Engineer: What is the target?

Analyst: A Mu-like prophage FluMu gp41 family protein from Burkholderia thailandensis, possibly just one domain of it.

Engineer: Here is the target sequence: MIITLKHPLKLATGETVSTLTLRRGKRKDMAAAAKYSSDAGEQEDFLFARLTGLTVEDIGELDLADAKQLADSFRDMVEERDAAVDASAPAGAAGRDVRIDGRDAAAAR

And the starting design, an 81-residue minibinder: MSAKEKIEKLLEVIDEAKKKHRGSSLAYYILSEMRIFVKENGEKILEKAPEKLDEAIEVVKNFDAEKALKIWDEIDDLVEN

Folding the sequences together gives this model.
Amino acid sequence: MIITLKHPLKLATGETVSTLTLRRGKRKDMAAAAKYSSDAGEQEDFLFARLTGLTVEDIGELDLADAKQLADSFRDMVEERDAAVDASAPAGAAGRDVRIDGRDAAAAR
Amino acid sequence: MSAKEKIEKLLEVIDEAKKKHRGSSLAYYILSEMRIFVKENGEKILEKAPEKLDEAIEVVKNFDAEKALKIWDEIDDLVEN
């Protein structure tokens, strides 16, 4: 996911960027963020540093509107994954979704 | 409450916690991924880690990121062998 910044960010390297690339999170990203700090804001900054490839310090320099856009975009990614799982996990109706091995749920129960 | 009923209860309390913690990126993320794990592995959890379900329910009801990840890791390890 590419996020277009409303306020270009000057990185610690001196480079100015107008976009961030937000990758999908993994379980190890959650674990690292939870261990980084007990503070929710610090946990979030660390998580986003991992997912964008920036430093925690660079994330801390985002304009507040862009920080909100980043958080909202991340939540949308999480919700897309939930929706995809719900659509493919039919709870006793694993009907003929496009999954090749999904027939067992439709036949069982 | 049977272990199967505890799976359903766990999913219910996860959904409640997701509403409560929607404004916390890490909490929302952990809760959503735990929900997926429980939905995909319910039968394995019933077989291999049914005794962990009370703790999982309690940790989700009183959500803490480290505690939630810890109980999730424990269940995942038991499911994986």

Where does it sit?

Analyst: On a mostly helical site, with nonpolar target residues such as Met30, Phe74 and Val78 among charged ones such as Arg27, Glu44, Glu79, Arg81, Asp82 and Asp86. Every structure here is a model, and every binding effect is computed from such models, not measured.

Engineer: Each round edits the best binder so far, the parent. True or false: Glu33Lys/Leu69Glu would outperform the starting design.

Analyst: False, it is predicted to underperform. Glu33, in binder helix 2, forms a salt bridge with target Arg81, whereas lysine puts positive beside positive. In helix 4, Glu69 keeps leucine's contacts with target Met30 and Ala31 but brings charge to a nonpolar spot. Either edit could hurt.

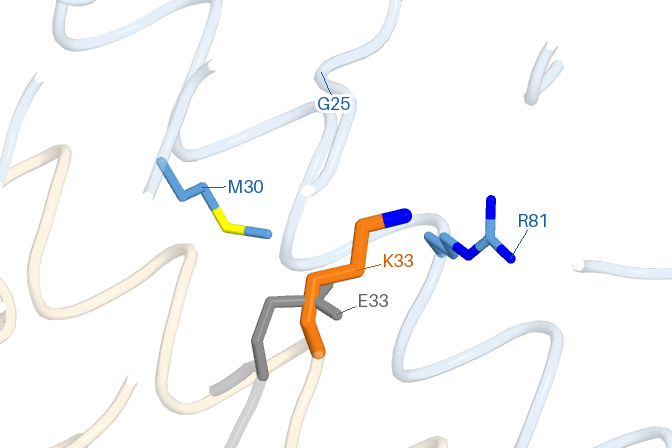
Glu33Lys near target Gly25, Met30 and Arg81, with the old side chain gray, the new one orange and target residues blue. In every panel, a dashed line is a polar contact in that particular model; a bond that most other predictions lack is treated as absent in the text.

Engineer: After Tyr29Phe/Ile30Ala, does the binder hold the target more or less avidly?

Analyst: Apparently neither; predicted binding is about unchanged, so the parent stays. In helix 2, Phe29 gives up tyrosine's hydrogen bond to the target's Gly25 backbone but still lies against Met30, Phe74 and Val78, and adds Lys26. Ala30 only grazes target Met30. The ring may matter more than its hydroxyl.

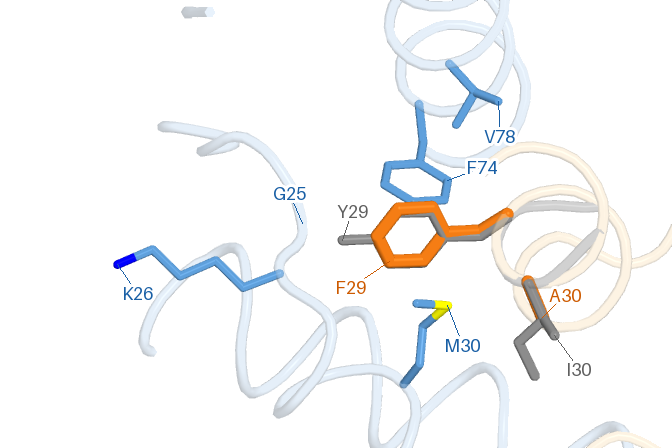
Tyr29Phe/Ile30Ala with target Gly25, Lys26, Met30, Phe74 and Val78.

Engineer: Does binding survive Arg22Asp/Leu26Ile intact?

Analyst: No, it is predicted to weaken sharply. The binder's loop residue Arg22 pairs with target Glu79, despite lying near Arg75. Aspartate pairs with Arg75 instead, which looks sensible but abandons Glu79. In helix 2, Ile26 trades target Ala33 and Ala34 for Leu47. This round cannot separate the two effects.

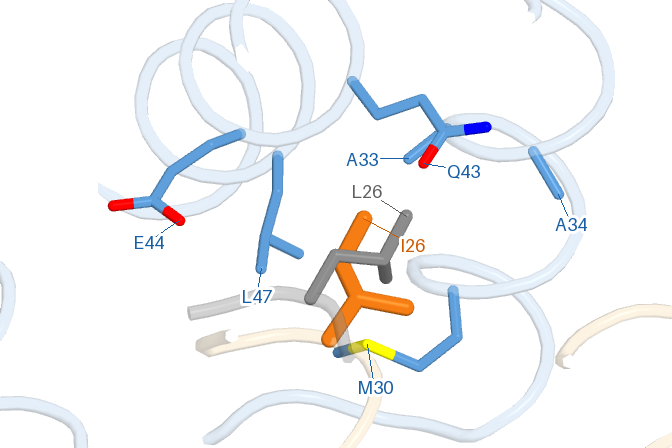
Leu26Ile with target Met30, Ala33, Ala34, Gln43, Glu44 and Leu47.

Engineer: Is Ser24Arg/Trp72Phe deleterious to binding?

Analyst: No, it is predicted to be advantageous, and becomes the parent. Loop residue Ser24 has no steady partner, while the longer arginine reaches target Ala40. In helix 4, Phe72 stays against target Arg27 but leaves Met30. The pose also shifts, and the binder's Ser25 gains a backbone hydrogen bond with target Glu44, so the credit is hard to assign.

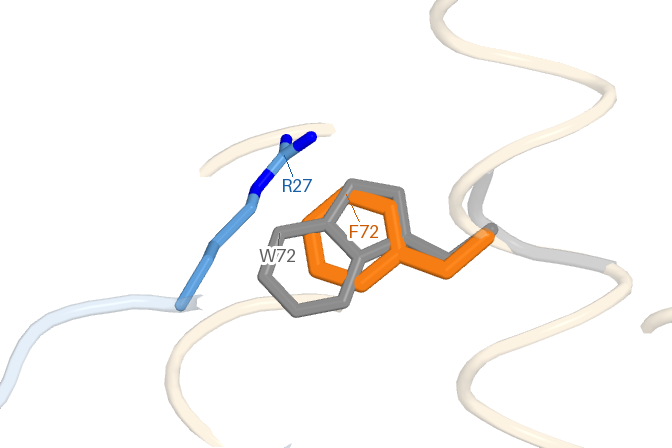
Trp72Phe beside target Arg27, with the old binder laid onto the new pose.

Engineer: Should Leu26Val/Phe37Tyr be avoided?

Analyst: Not necessarily; it is predicted to be neutral, and the parent is kept. In a shifted pose, Val26 touches target Met30, Gln43 and Leu47, losing Ala33 and Ala34. Position 37, also in helix 2, has no steady contact either way. Valine's partners match isoleucine's, which hints that Arg22Asp drove that earlier loss.

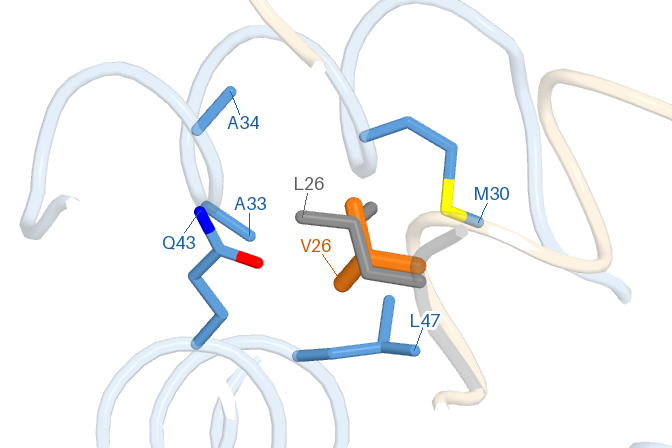
Leu26Val with target Met30, Ala33, Ala34, Gln43 and Leu47.

Engineer: True or false: Leu11Trp/Arg35Asn would beat the parent.

Analyst: False, it is predicted to fall far behind. Arg35, in helix 2, forms salt bridges with target Asp82 and Asp86. Asparagine keeps hydrogen bonds to both, but this acidic patch probably wants a full positive charge. Position 11, in helix 1, makes no steady target contact, though a bulky tryptophan could disturb the binder itself.

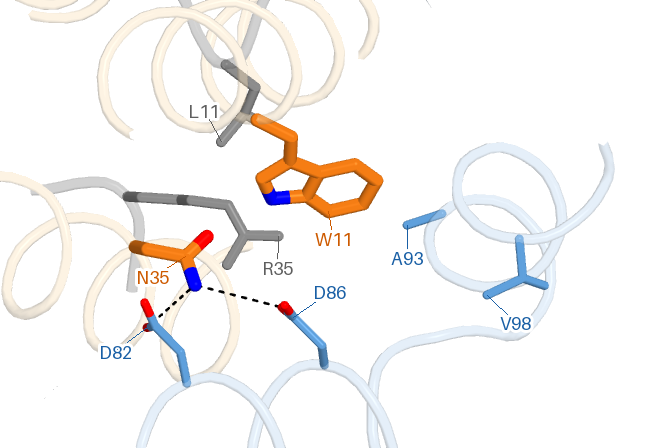
Arg35Asn and Leu11Trp with target Asp82, Asp86, Ala93 and Val98.

Engineer: Does Ser32Leu/Glu40Pro make binding more or less avid?

Analyst: Less avid, the prediction suggests. Ser32, in helix 2, hydrogen-bonds to target Asp82. Leucine presses against Val78, Glu79 and Asp82 but cannot make that bond, and the pose shifts. Position 40 only brushes target Val85 either way, though proline may strain that part of helix 2.

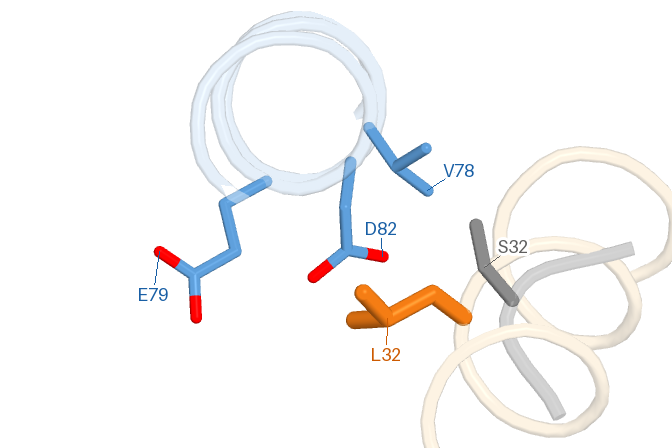
Ser32Leu with target Val78, Glu79 and Asp82.

Engineer: Does binding come through Ser25Pro/Glu66Lys intact?

Analyst: Yes, and it is predicted to improve, making this the parent. Pro25 loses serine's hydrogen bonds to target Glu44 but still nestles against Glu44, Phe48 and Phe74. It sits at the start of helix 2, where proline is usually well tolerated. The pose shifts, and the binder's Arg24 gains a salt bridge with Glu44, which may contribute. Lys66, in helix 4, touches target Ala34 as glutamate does.

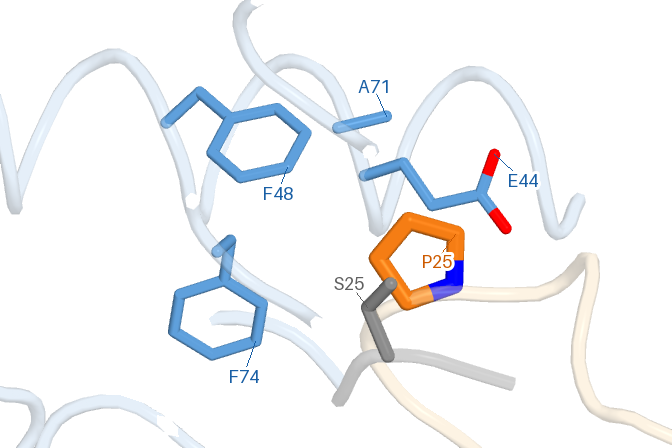
Ser25Pro with target Glu44, Phe48, Ala71 and Phe74.

Engineer: Is Lys18Arg/Arg22Val deleterious?

Analyst: Yes, severely so in the prediction. Arg18, in helix 1, preserves lysine's salt bridge with target Asp82. Val22 loses the bridge to target Glu79 and hardly reaches Arg75, making it the likelier cause. The binder's Ser32 also loses its bond to Asp82.

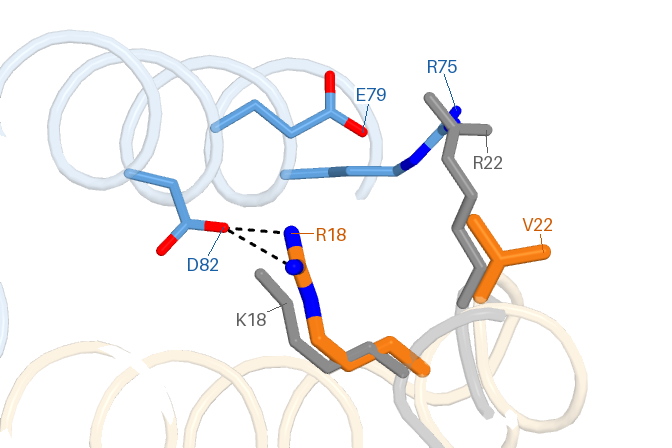
Arg22Val and Lys18Arg with target Arg75, Glu79 and Asp82.

Engineer: Should Arg22Met/Arg24Lys be avoided?

Analyst: Yes, predicted binding drops steeply. Met22 still lies along target Arg75 but has no charge for Glu79. Lys24 remains positive, yet loses the bridge to target Glu44 and only skims Ala40. Arginine's longer reach and broad charged tip may be what this loop needs.

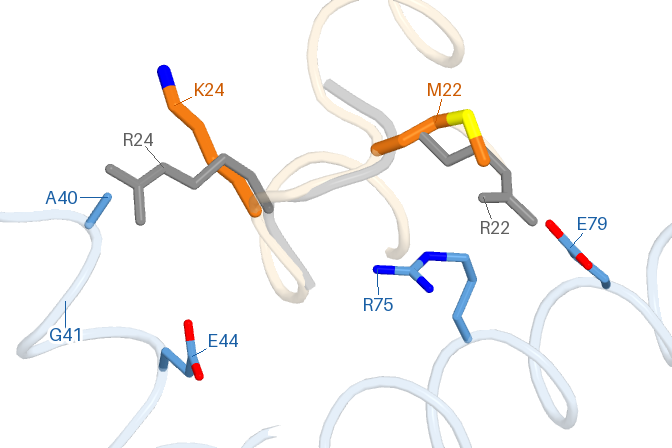
Arg22Met/Arg24Lys with target Ala40, Gly41, Glu44, Arg75 and Glu79.

Engineer: True or false: Tyr28Met/Ala65Gly would outdo the parent.

Analyst: False, it is expected to do worse. Tyr28, in helix 2, covers target Arg75, Val78 and Glu79 and hydrogen-bonds to Glu79. Methionine retains only a contact with Glu79. Gly65 loses alanine's faint touch on target Ala34 and Gln43, and may loosen helix 4.

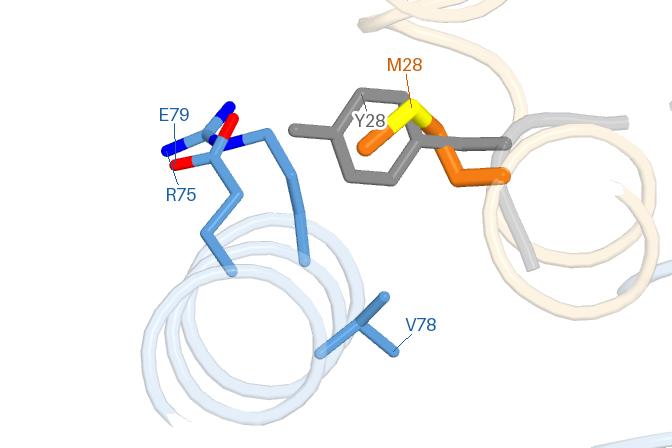
Tyr28Met with target Arg75, Val78 and Glu79.

Engineer: After Arg24Ile/Phe72Glu, is the target bound more or less avidly?

Analyst: Far less avidly, by prediction. Ile24 cannot pair with target Glu44 and scarcely meets Ala40. Glu72 replaces the ring against target Arg27 with a salt bridge, but the binder's Asp76 loses its own bridge to that arginine, so the new acid may merely compete. The binder's Arg35 also lets go of target Asp82.

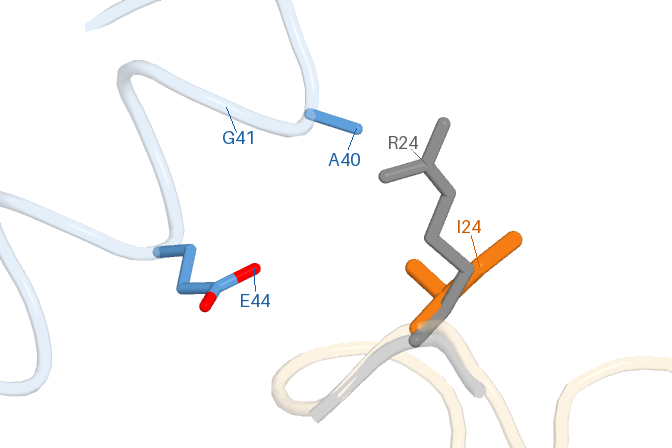
Arg24Ile with target Ala40, Gly41 and Glu44.

Engineer: Does binding survive Tyr29Trp/Leu69Ile?

Analyst: Yes, and the prediction improves, so both edits carry forward. Trp29 gives up tyrosine's hydrogen bonds to the target backbone at Gly25 and Lys26. Its larger ring keeps touching Gly25, Met30, Phe74 and Val78 and spreads over Lys26, Asp29 and Leu47. Ile69 meets target Met30 just as leucine does, so fuller packing at 29 is the likelier explanation.

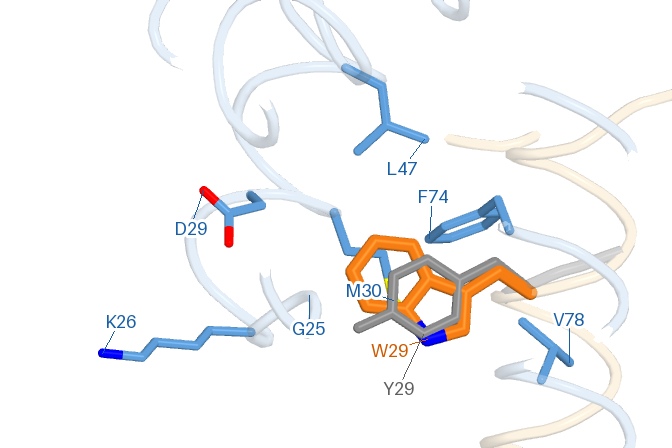
Tyr29Trp with target Gly25, Lys26, Asp29, Met30, Leu47, Phe74 and Val78.

Engineer: Is Ser32Lys/Asp76Glu harmful to binding?

Analyst: Yes, it is predicted to be harmful. Lysine might seem a natural partner for target Asp82, but it rests against Val78 and Asp82 without a salt bridge, and serine's hydrogen bond is gone. Glu76, in helix 4, keeps the bridge to target Arg27, so suspicion falls on position 32.

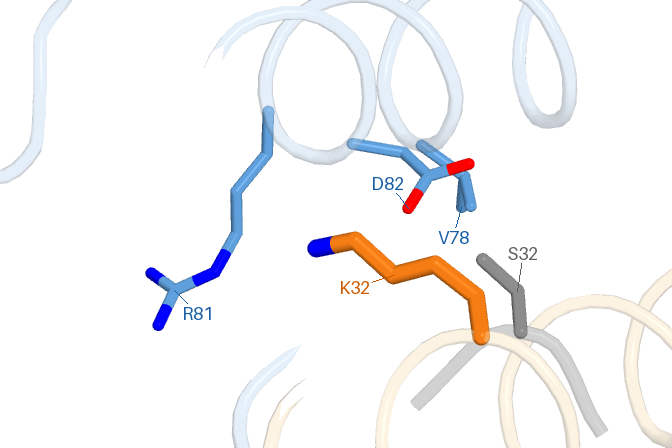
Ser32Lys with target Val78, Arg81 and Asp82.

Engineer: Is Ser32Ala/Glu33Lys one to avoid?

Analyst: Yes, modelled binding falls a long way. Alanine has no hydroxyl for target Asp82, and Lys33 forfeits the bridge to target Arg81. With these neighboring polar links gone, the pose shifts, and the binder's Phe72 leaves target Arg27.

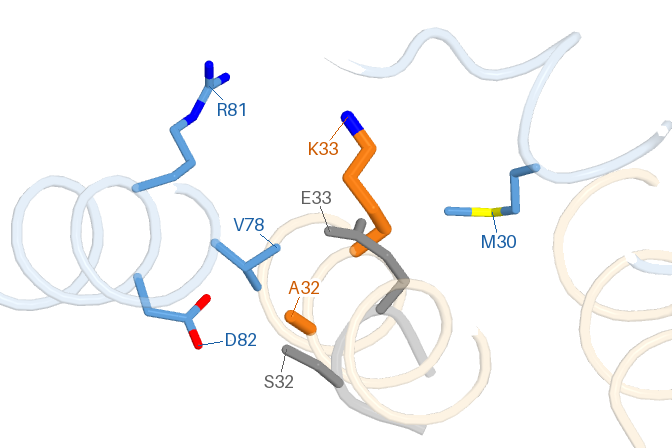
Ser32Ala/Glu33Lys with target Met30, Val78, Arg81 and Asp82.

Engineer: True or false: Trp29Tyr/Ser32Leu would outperform the parent.

Analyst: False, it is predicted to underperform badly. Tyr29 regains its hydrogen bonds to the target backbone but no longer packs against Lys26 or Asp29. Leu32 again swaps the bond to target Asp82 for simple contact. Small, large and charged replacements for Ser32 have all accompanied losses, which points to its hydroxyl.

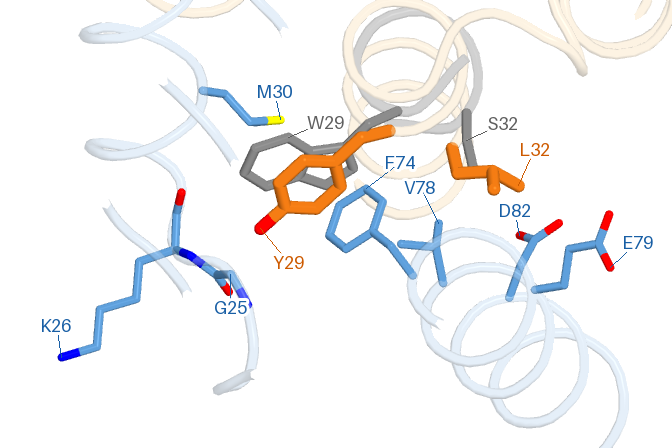
Trp29Tyr/Ser32Leu with target Gly25, Lys26, Met30, Phe74, Val78, Glu79 and Asp82.

Engineer: With Glu33Lys/Glu40Gln, is binding more or less avid?

Analyst: Less avid, the model suggests. Gln40 grazes target Val85 just as glutamate does. Lys33 keeps target Met30 but loses Arg81, and the binder's Phe72 again comes off target Arg27. The missing Arg81 bridge is common to every Glu33Lys variant, so it is the probable cause.

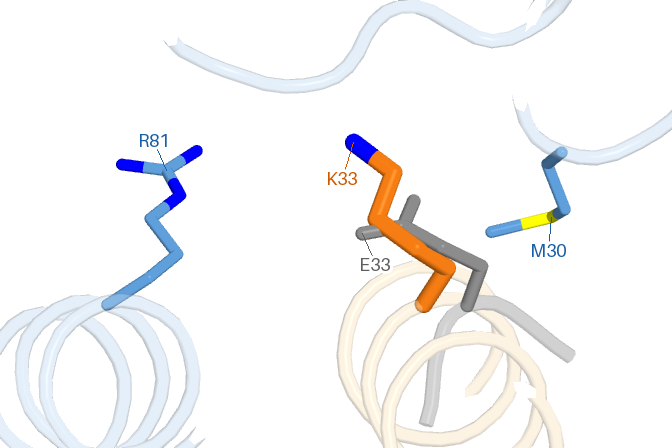
Glu33Lys with target Met30 and Arg81.

Engineer: Does Arg24Leu/Tyr28Phe leave binding intact?

Analyst: No, predicted binding weakens. Leu24 loses the bridge to target Glu44 and most of its contact with Ala40. Phe28 still covers target Arg75, Val78 and Glu79, but has no hydroxyl to bond with Glu79. Each edit removes a polar link to an acid, and either could matter.

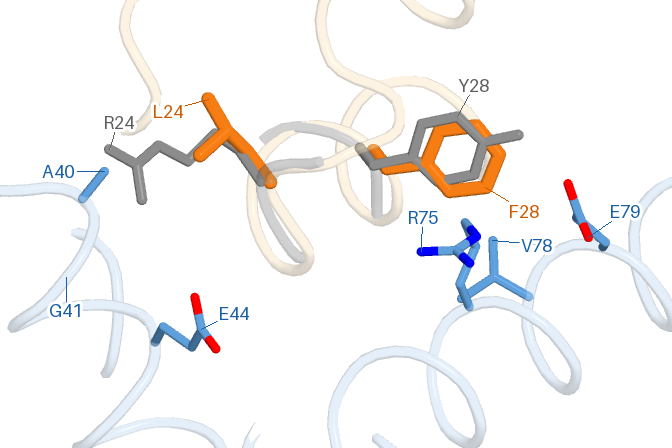
Arg24Leu/Tyr28Phe with target Ala40, Gly41, Glu44, Arg75, Val78 and Glu79.

Engineer: Is Leu26Ala/Lys39Glu deleterious?

Analyst: Yes, the predicted loss is large. Leu26 fills the space among target Met30, Ala33, Ala34, Gln43 and Leu47, which alanine leaves mostly empty. In helix 2, Glu39 turns a salt bridge with target Asp86 into a like-charge encounter, and the binder's Arg35 loses its bridges to Asp82 and Asp86. Both packing and charge probably suffer.

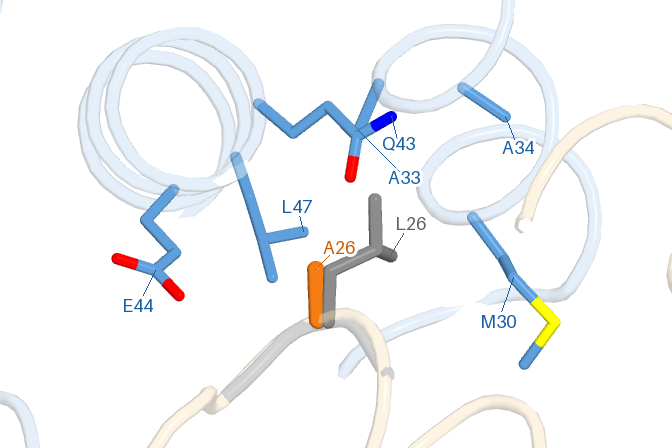
Leu26Ala with target Met30, Ala33, Ala34, Gln43, Glu44 and Leu47.

Engineer: Which design comes out best?

Analyst: The one carrying Ser24Arg/Trp72Phe, Ser25Pro/Glu66Lys and Tyr29Trp/Leu69Ile. It is predicted to bind far better than the start, with a confidently modelled interface.

Its sequence is: MSAKEKIEKLLEVIDEAKKKHRGRPLAYWILSEMRIFVKENGEKILEKAPEKLDEAIEVVKNFDAKKAIKIFDEIDDLVEN

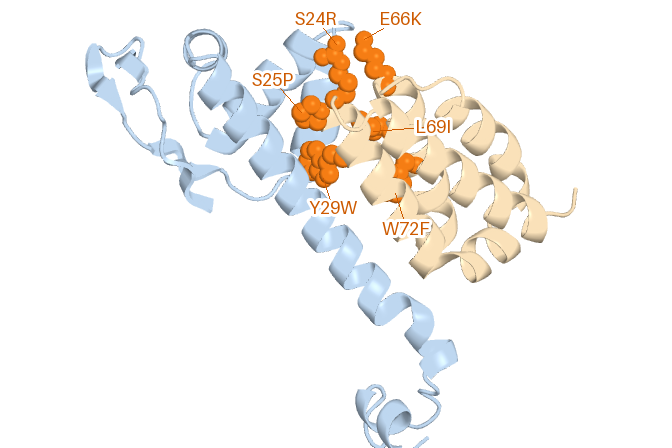
The final complex, with the target pale blue, the binder pale orange and side chains that differ from the start as orange spheres.

Engineer: So what does this target want from a binder?

Analyst: The edits come in pairs, so single preferences are inferences. The predictions favor a nonpolar center on helix 2: a large aromatic at 29, preferably tryptophan, over target Met30, Leu47, Phe74 and Val78; proline at 25, by Phe48 and Phe74; and leucine at 26, where valine appears tolerable.

Around that center, they favor matched polar partners: binder Arg22 and Tyr28 for target Glu79, Arg24 for Glu44, Ser32 for Asp82, Glu33 for Arg81, and Lys18, Arg35 and Lys39 for the Asp82 and Asp86 patch. On helix 4, the best design sets Ile69 against target Met30, and Phe72, Asp73 and Asp76 against target Arg27.

They argue against replacing either loop arginine, removing the hydroxyl at 32, reversing the charge at 33 or 39, or neutralizing 35, and more tentatively against shrinking 26 to alanine or putting acids at 69 or 72.